Researcher: The target is a bacterial IrrE N-terminal-like domain-containing protein.

Target sequence: MRHGFKAQAERLSAEARLELGLDPAAPLDPSRYARHIGVVVLDFDDLEISAECKRRLLQTDSESWSGMTLKEGGVTAIIINPSHSRGRRSSTLMHELAHIILKHVPARVDVSTNGMLLLSDYSEDAEAEADWLAAAMLLPRDVLMRSRRRGETITNIAMAFGTSDQLCEWRIRMTGVDVQLKRAARR

Starting minibinder: MKKKIHFVYQSADSEIYISFYKKPGDDNDDFKKRVLTFDEDVLDELVKSLPKLLKRIAKRIKK

Co-folded model of the target and the binder:
């Protein structure tokens, strides 16, 4: 991650809340923020594809994909796999938005057998940035400091902010919130 | 968080990116093979239908 990125992520999170008229400590709805920045969030049920294609996407291959980003005629839209849990859907949507916000572009590597272009991956640095920004957007450091100082559990914070317990635990660990609070209590 | 691979269809007017997650136990080649097999069956329908849907949505939003 580039120098200053973590601070930028916190600023972007605070700016998003301000732009939506939210309290700095309020939960951020990724769908609402997507609409605010001009990204359409599509309902999977509105896709005009065959029942067999829908079945494969939601059942057979439900764990193989998380979302789709579509660009057409100057419009960007995102579809999230509706078979995933609410927390997982929120994390996926914010992760895709993070790539858009940060203007990441995947590498181009292949043409498939039907003439489609296959991109390999974003760089490891780009994925790390998207993960960090998505988590900062959902769970600002100041919110975690405040909540953990009050003794709120990981489960309660995750529920209040619409994330998984695992994402919330990871965020607390990587920001050092609990370590900082423990050191402050010793003084 | 698990690594992702993005699949993109690109033509003159359209790009479709699909985010895929690795299953536990996949190596990269196993994962890519599963994605490519899945992609050809499903992506033909997506490539035909999604640009049309987006064009209709774009007209509604602009108006």
């Amino acid at each position: 991650m580039r120098h200053g990125f973590k601070a930028q992520a916190e600023r972007l999170s605070a700016e998003a809340r301000l732009e939506l008229g939210l309290d700095p400590a309020a939960p951020l709805d990724p769908s609402r923020y997507a609409r605010h920045i001009g990204v359409v969030v599509l309902d999977f049920d509105d896709l005009e594809i065959s029942a067999e294609c829908k079945r494969r996407l939601l059942q057979t291959d439900s764990e193989s994909w998380s979302g789709m980003t579509l660009k057409e005629g100057g419009v960007t839209a995102i579809i999230i796999n509706p078979s995933h849990s609410r927390g997982r859907r929120s994390s996926t949507l914010m992760h895709e938005l993070a790539h858009i916000i940060l203007k990441h572009v995947p590498a181009r590597v292949d043409v498939s057998t039907n003439g489609m272009l296959l991109l390999s991956d974003y760089s490891e640095d780009a994925e790390a940035e998207a993960d960090w920004l998505a988590a900062a957007m959902l769970l600002p450091r100041d919110v975690l400091m405040r909540s953990r100082r009050r003794g709120e559990t990981i489960t309660n914070i995750a529920m209040a902010f619409g994330t998984s317990d695992q994402l919330c635990e990871w965020r607390i660990r990587m920001t050092g919130v609990d370590v900082q609070l423990k050191r402050a209590a010793r003084r | 968080m698990k690594k992702k691979i993005h699949f993109v269809y690109q033509s003159a007017d359209s790009e479709i990116y699909i985010s895929f997650y690795k299953k536990p136990g996949d190596d990269n080649d196993d994962f890519k093979k599963r994605v490519l097999t899945f992609d050809e069956d499903v992506l033909d329908e997506l490539v035909k239908s999604l640009p049309k849907l987006l064009k209709r949505i774009a007209k509604r939003i602009k108006k």

Modeller: Every structure and binding outcome here is computed, and none has been measured.

Researcher: The first design changes the binder's His6 to Tyr and Pro51 to Tyr. His6 makes a backbone hydrogen bond with target Ser120 and rests against Tyr122, while Pro51 grazes target Glu72. Is the pair helpful or harmful?

Modeller: Neither: the prediction is roughly neutral, so the starting design remains the current lead. Tyr6 keeps both contacts and hydrogen-bonds to target Glu96, but binder Ser19 loses its own bond to Glu96, perhaps making this an even trade. Tyr51 finds no lasting contact.

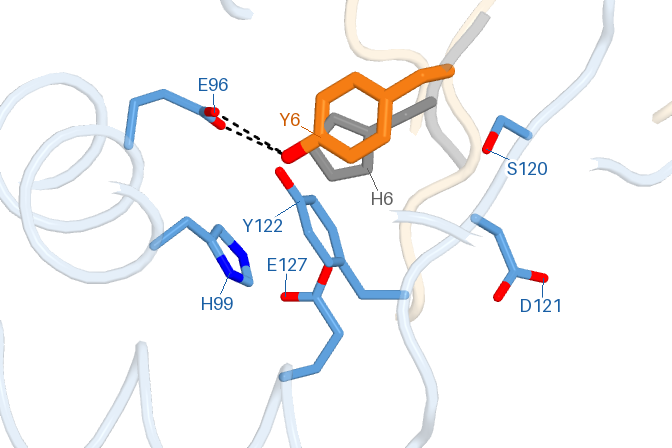
His6 to Tyr near target Glu96, Ser120 and Tyr122, with the old side chain gray, the new one orange and target residues blue. Only one of the repeated predictions is pictured each time, with dashes for its possible hydrogen bonds; the discussion ignores those that don't recur across predictions.

Researcher: Binder Ile16, in the second strand, lies against target Leu70, and Arg34, in the first helix, hydrogen-bonds to target Ser64. Gain, loss or no change from Ile16 to Leu with Arg34 to Lys?

Modeller: No change is predicted, and neither is kept. Leu16 offers Leu70 a similar hydrophobic surface. Lys34 gives up the bond to Ser64, which suggests that bond is dispensable.

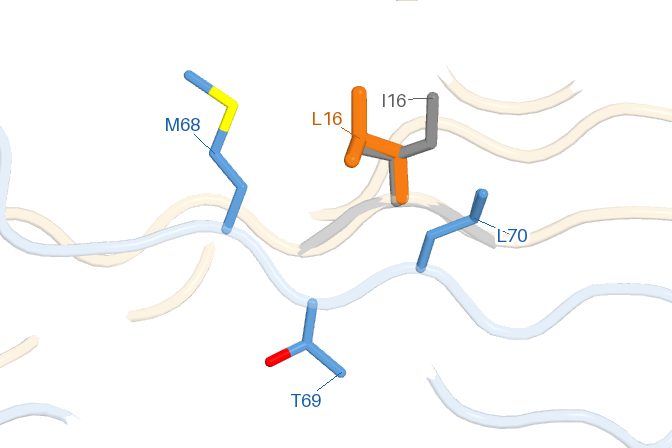
Ile16 to Leu beside target Met68, Thr69 and Leu70.

Researcher: Val47, in the binder's second helix, only brushes target Met116. With Val47 to Leu, would the binder hold on more firmly?

Modeller: No, about as firmly as before in the model, so Val stays. Leu47 has no consistent contact with the target, so its extra carbon probably has little to cover.

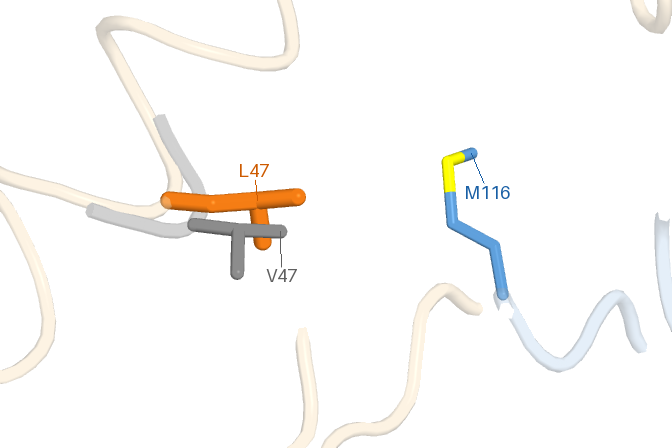
Val47 to Leu near target Met116.

Researcher: Next come His6 to Leu and Ser19 to Ile. His6 has its contacts with target Ser120 and Tyr122, while Ser19 makes backbone bonds with target Ser66 and Gly67 and hydrogen-bonds to Glu96. True or false: this design would outperform the current lead.

Modeller: True, it is predicted to bind better and becomes the current lead. Leu6 makes only glancing contact with target Leu118. Ile19 preserves the backbone bonds and settles against Gly67 and Glu96. Isoleucine suits a strand and could fill space beside a glycine, but neither change can be credited separately.

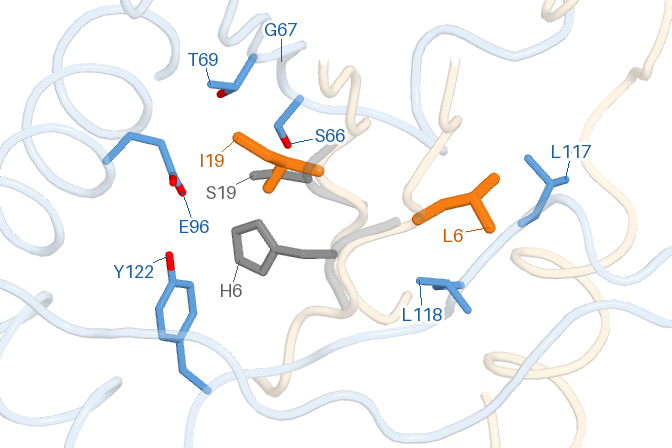
Ser19 to Ile and His6 to Leu, with target Ser66, Gly67, Glu96 and Leu118.

Researcher: Binder Asp41 and Lys52, both in the second helix, have no persistent target contact in the current lead. What's the verdict on Asp41 to Glu with Lys52 to Asp?

Modeller: Neutral, with predicted binding unchanged, so both are dropped. The longer Glu41 forms a salt bridge with target Arg56, while Asp52 stays out of contact. Binder Asp39 already pairs with that arginine, so a second partner may add little.

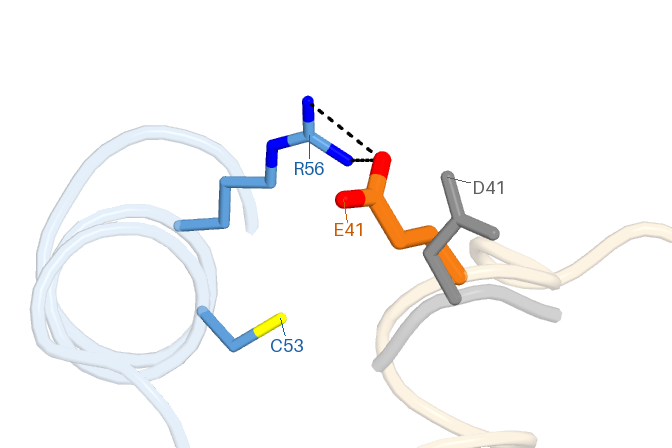
Asp41 to Glu near target Cys53 and Arg56.

Researcher: Binder Asp13, in a loop, skims target Lys71, Glu72 and Gly73. Glu45, in the second helix, hydrogen-bonds to the side chain and backbone of target Ser50 and touches Cys53. Do Asp13 to Glu and Glu45 to Trp together help or harm?

Modeller: They harm predicted binding greatly and are discarded. The model cannot place this binder reliably, so its new contacts are unknown. Tryptophan is bulky and cannot accept hydrogen bonds as glutamate does, which makes it the likelier cause, though this pair cannot establish that.

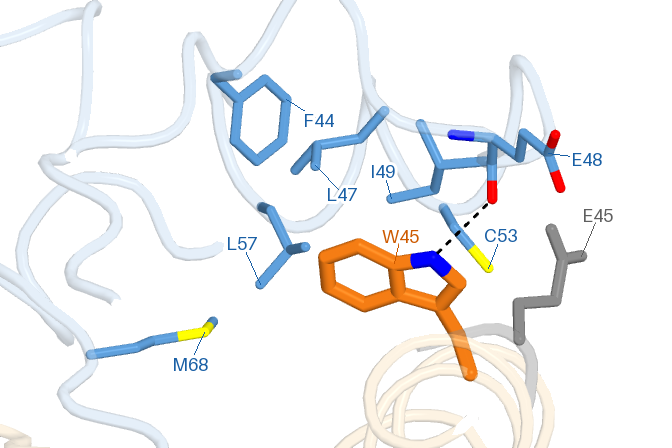
Glu45 to Trp near target Leu47, Ile49 and Cys53.

Researcher: Binder Leu46, on the same helix, sits against target Leu57 and Met68. Gain, loss or no change from Leu46 to Gln?

Modeller: A large predicted loss, so Leu stays. No dependable bound arrangement emerges. Glutamine would put a polar amide among hydrophobic side chains, probably giving up water without finding hydrogen-bond partners.

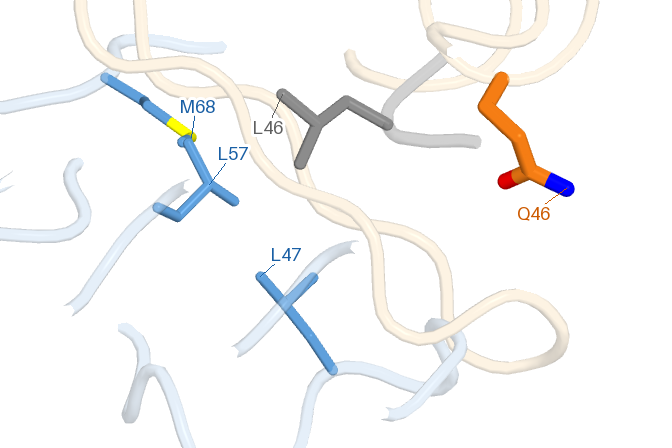
Leu46 to Gln, laid onto the earlier design's pose, with target Leu47, Leu57 and Met68.

Researcher: One turn along, binder Leu50 contacts target Leu47 and Ile79. Would Leu50 to Val give a firmer hold?

Modeller: No, the expected hold is about the same, and the current lead stands. Val50 meets target Leu70 instead, while binder Leu46 picks up target Leu47. The hydrophobic patch seems able to repack around a smaller residue here.

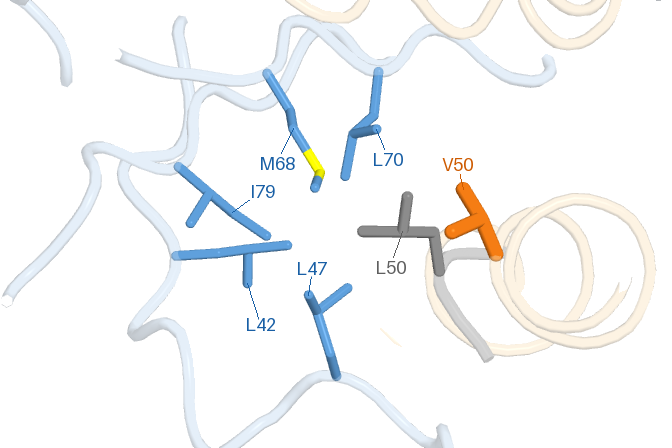
Leu50 to Val among target Leu47, Met68, Leu70 and Ile79.

Researcher: Binder Val42, early in that helix, nestles against target Cys53, Arg56 and Leu57. True or false: Val42 to Arg would beat the current lead.

Modeller: False, it is predicted to underperform, so Val is retained. Arg42 keeps those neighbours and forms a salt bridge with target Asp61, but also brings positive charge close to Arg56. That repulsion, and a charge in a partly hydrophobic site, may outweigh the bridge.

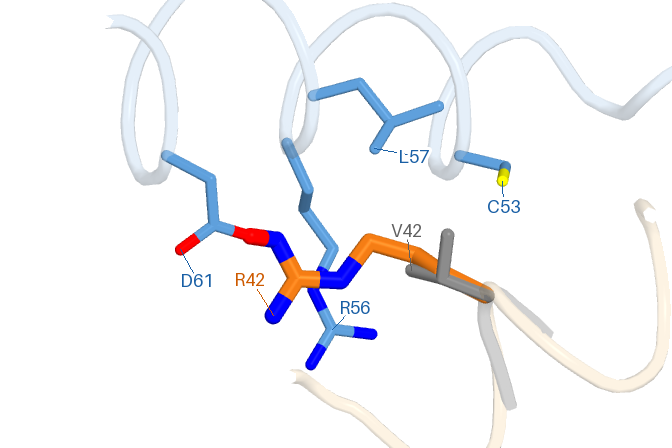
Arg replacing Val42, beside target Cys53, Arg56, Leu57 and Asp61.

Researcher: Back to binder Glu45, with its bonds to target Ser50 and its contact with Cys53. What's the verdict on Glu45 to Phe alone?

Modeller: Unfavourable, with weaker predicted binding, so Glu stays. The binder's placement is too uncertain to read contacts from. Phenylalanine cannot make the bonds to Ser50, and this single change suggests that position 45 contributed to the earlier loss with tryptophan.

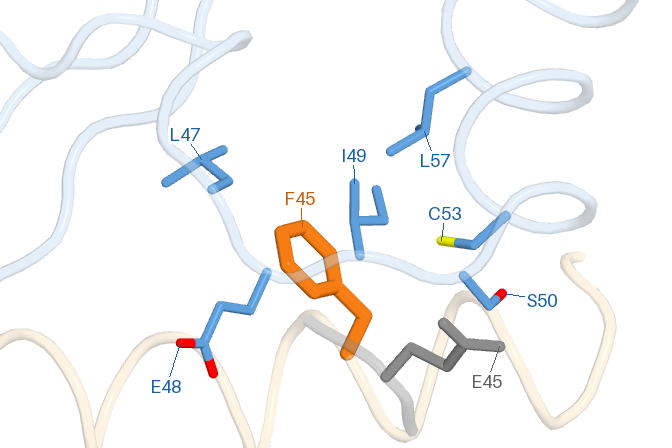
Glu45 to Phe near target Ile49, Ser50 and Cys53.

Researcher: Binder Phe38, in the loop between the helices, leans on target Leu57 and Asp61. Is Phe38 to Met helpful or harmful when paired with Glu45 to Pro, at the residue bonded to Ser50?

Modeller: Harmful, by the prediction, and neither is carried forward. Met38 keeps Asp61 but loses Leu57. Pro45 still touches Cys53 but makes no bonds to Ser50, and proline can distort a helix. Either change could be responsible, although none of these replacements for Glu45 offers Ser50 its carboxylate.

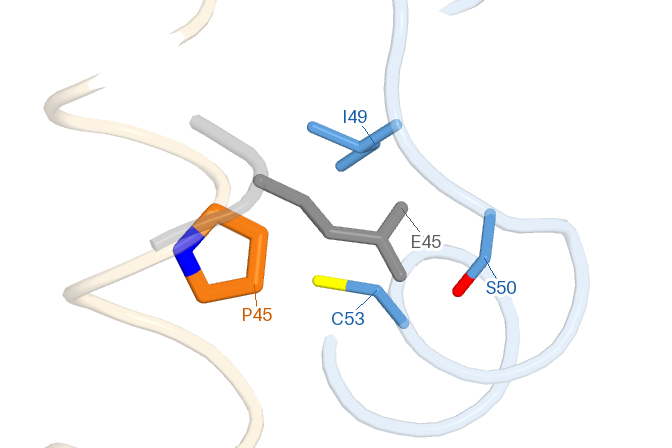
Glu45 to Pro beside target Ile49, Ser50 and Cys53.

Researcher: Binder Ala58, late in the second helix, has no regular target contact in the current lead. Gain, loss or no change from Ala58 to Val?

Modeller: A predicted gain, making this the current lead. Val58 has no regular contact either. Salt bridges appear elsewhere, from binder Lys2 to target Asp131 and binder Glu15 to target Lys71, but the local contacts don't explain the improvement.

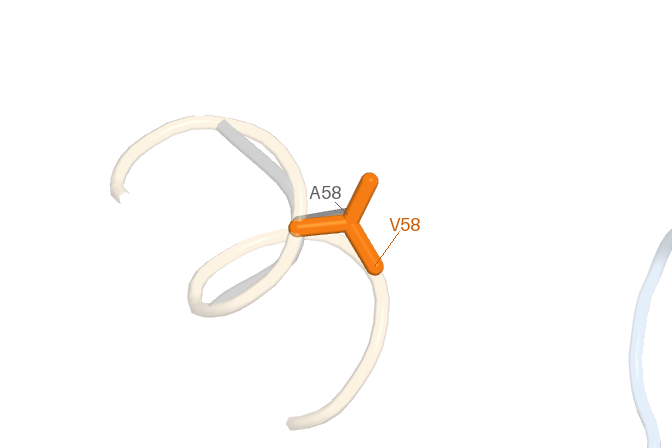
Ala58 to Val, with no target residue close enough to be drawn.

Researcher: Binder Leu54, one turn earlier, is surrounded by target Val40, Leu70, Glu72, Val75 and Ala77. Would Leu54 to Val make the binder hold more firmly?

Modeller: No, less firmly in the prediction, so Leu stays. Val54 retains Leu70 and Glu72 but no longer reaches Val40, Val75 or Ala77. It probably leaves this mostly hydrophobic pocket underfilled.

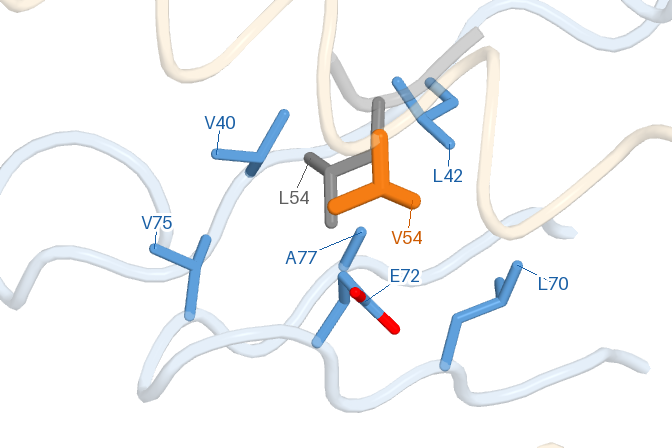
Leu54 to Val among target Val40, Leu70, Glu72, Val75 and Ala77.

Researcher: At that same pocket, true or false: Leu54 to Phe would outperform the current lead.

Modeller: False, it is predicted to bind far worse and is set aside. Phe54 contacts Leu70, Glu72, Val75 and Ala77, but not Val40. Farther away, binder Ile5 loses its backbone bond with target Ser120, and binder Lys3 its salt bridge with target Glu127. The rigid ring may shift the whole binder. Taken with valine, this suggests a pocket that fits leucine's size and shape.

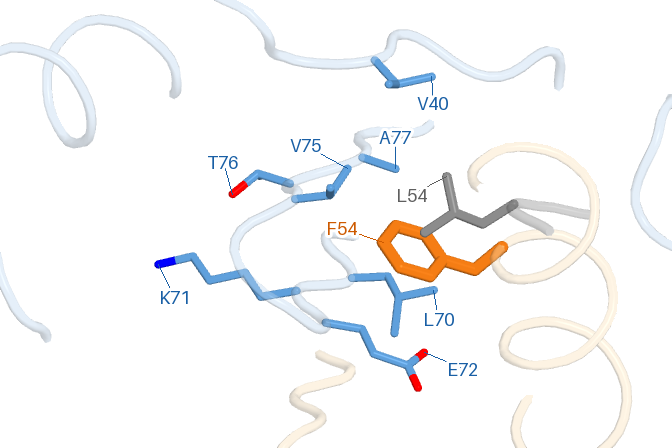
Leu54 to Phe among target Val40, Leu70, Glu72, Val75 and Ala77.

Researcher: Binder Phe20, in the second strand, lies against target Ser64 and Trp65. What's the verdict on Phe20 to Met?

Modeller: Unfavourable: modelled binding weakens, and Phe stays. Met20 touches the same residues, so the local contacts give no clear reason. A flexible chain may support this region less well than a flat aromatic ring.

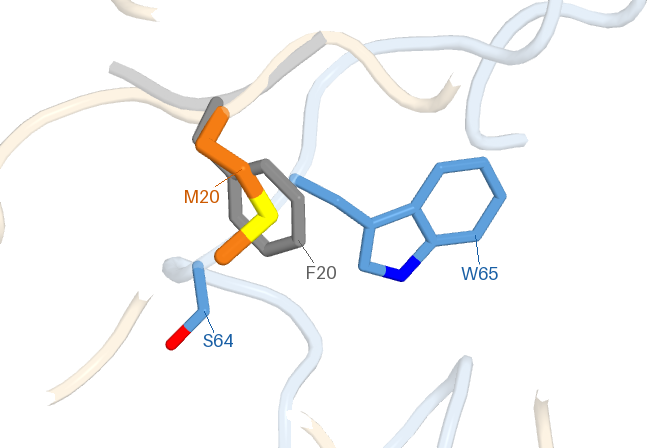
Phe20 to Met beside target Ser64 and Trp65.

Researcher: Its neighbour, binder Tyr21, rests on target Ser66. Is Tyr21 to Leu helpful or harmful?

Modeller: Helpful, according to the model, and it becomes the current lead. Leu21 fits against Ser64, Trp65 and Ser66, and restores a backbone bond with Ser64 that the starting design had. The smaller side chain may let the strand's end lie closer to the target.

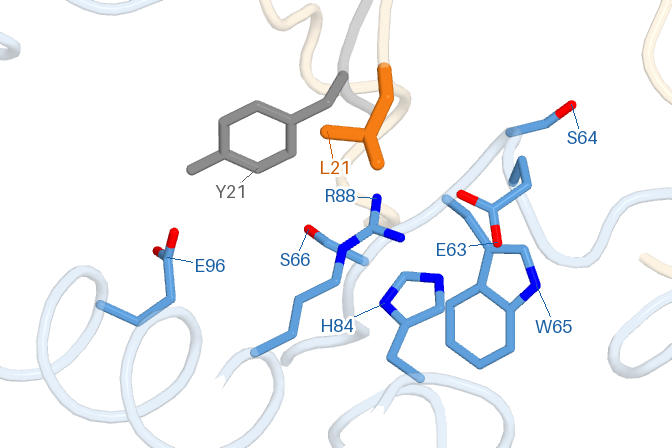
Tyr21 to Leu near target Ser64, Trp65 and Ser66.

Researcher: Binder Ile5, in the first strand, touches target Pro106, Ser120 and Tyr122, with a backbone bond to Ser120. Gain, loss or no change from Ile5 to Arg?

Modeller: A gain in predicted binding, and the change is kept. Arg5 holds on to the backbone bond and Tyr122, and adds salt bridges with target Glu96 and Glu127. Its positive charge probably suits this acidic patch, whereas Arg42 had to sit beside another arginine.

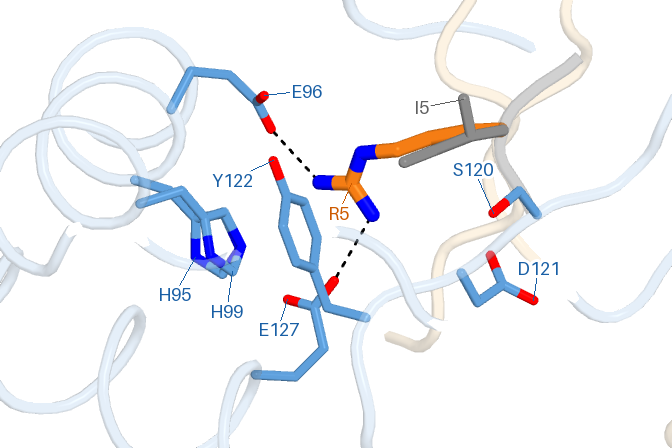
Ile5 to Arg near target Glu96, Ser120, Tyr122 and Glu127.

Researcher: Which design is best overall?

Modeller: That one, combining Ile5 to Arg, His6 to Leu, Ser19 to Ile, Tyr21 to Leu and Ala58 to Val. It is predicted to bind far better than the start, with a confidently modelled interface.

Its sequence is: MKKKRLFVYQSADSEIYIIFLKKPGDDNDDFKKRVLTFDEDVLDELVKSLPKLLKRIVKRIKK

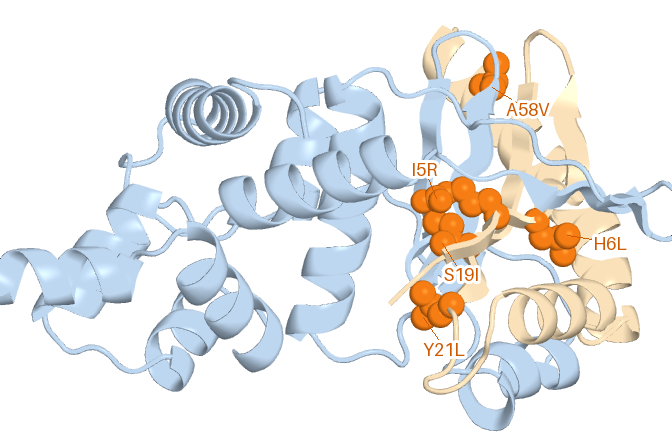
The whole final complex, with the target pale blue, the binder pale orange and side chains that differ from the start as orange spheres.

Researcher: What does this target want from a binder?

Modeller: The predictions favor backbone pairing along two stretches: binder residues 15 to 21 with target Ser64 to Lys71, and binder Arg5 and Phe7 with target Ser120 and Leu118. On these strands they favor a positive side chain at 5 for the target's glutamates, an aromatic ring at 20, leucine at 21, and Leu6 with Ile19 as a pair.

On the binder's second helix, they favor hydrophobic Val42 and Leu46 against target Leu57, leucine or valine at 50, and a closely fitting Leu54 by target Leu70. Glu45 appears to supply the hydrogen bonds that target Ser50 needs. Valine is preferred at 58 and touches target Glu72 and Val75 in the best design, though the cause of its benefit is uncertain.

They argue against a polar residue at 46, positive charge at 42 beside target Arg56, ring side chains in place of Glu45, and either shrinking or enlarging Leu54.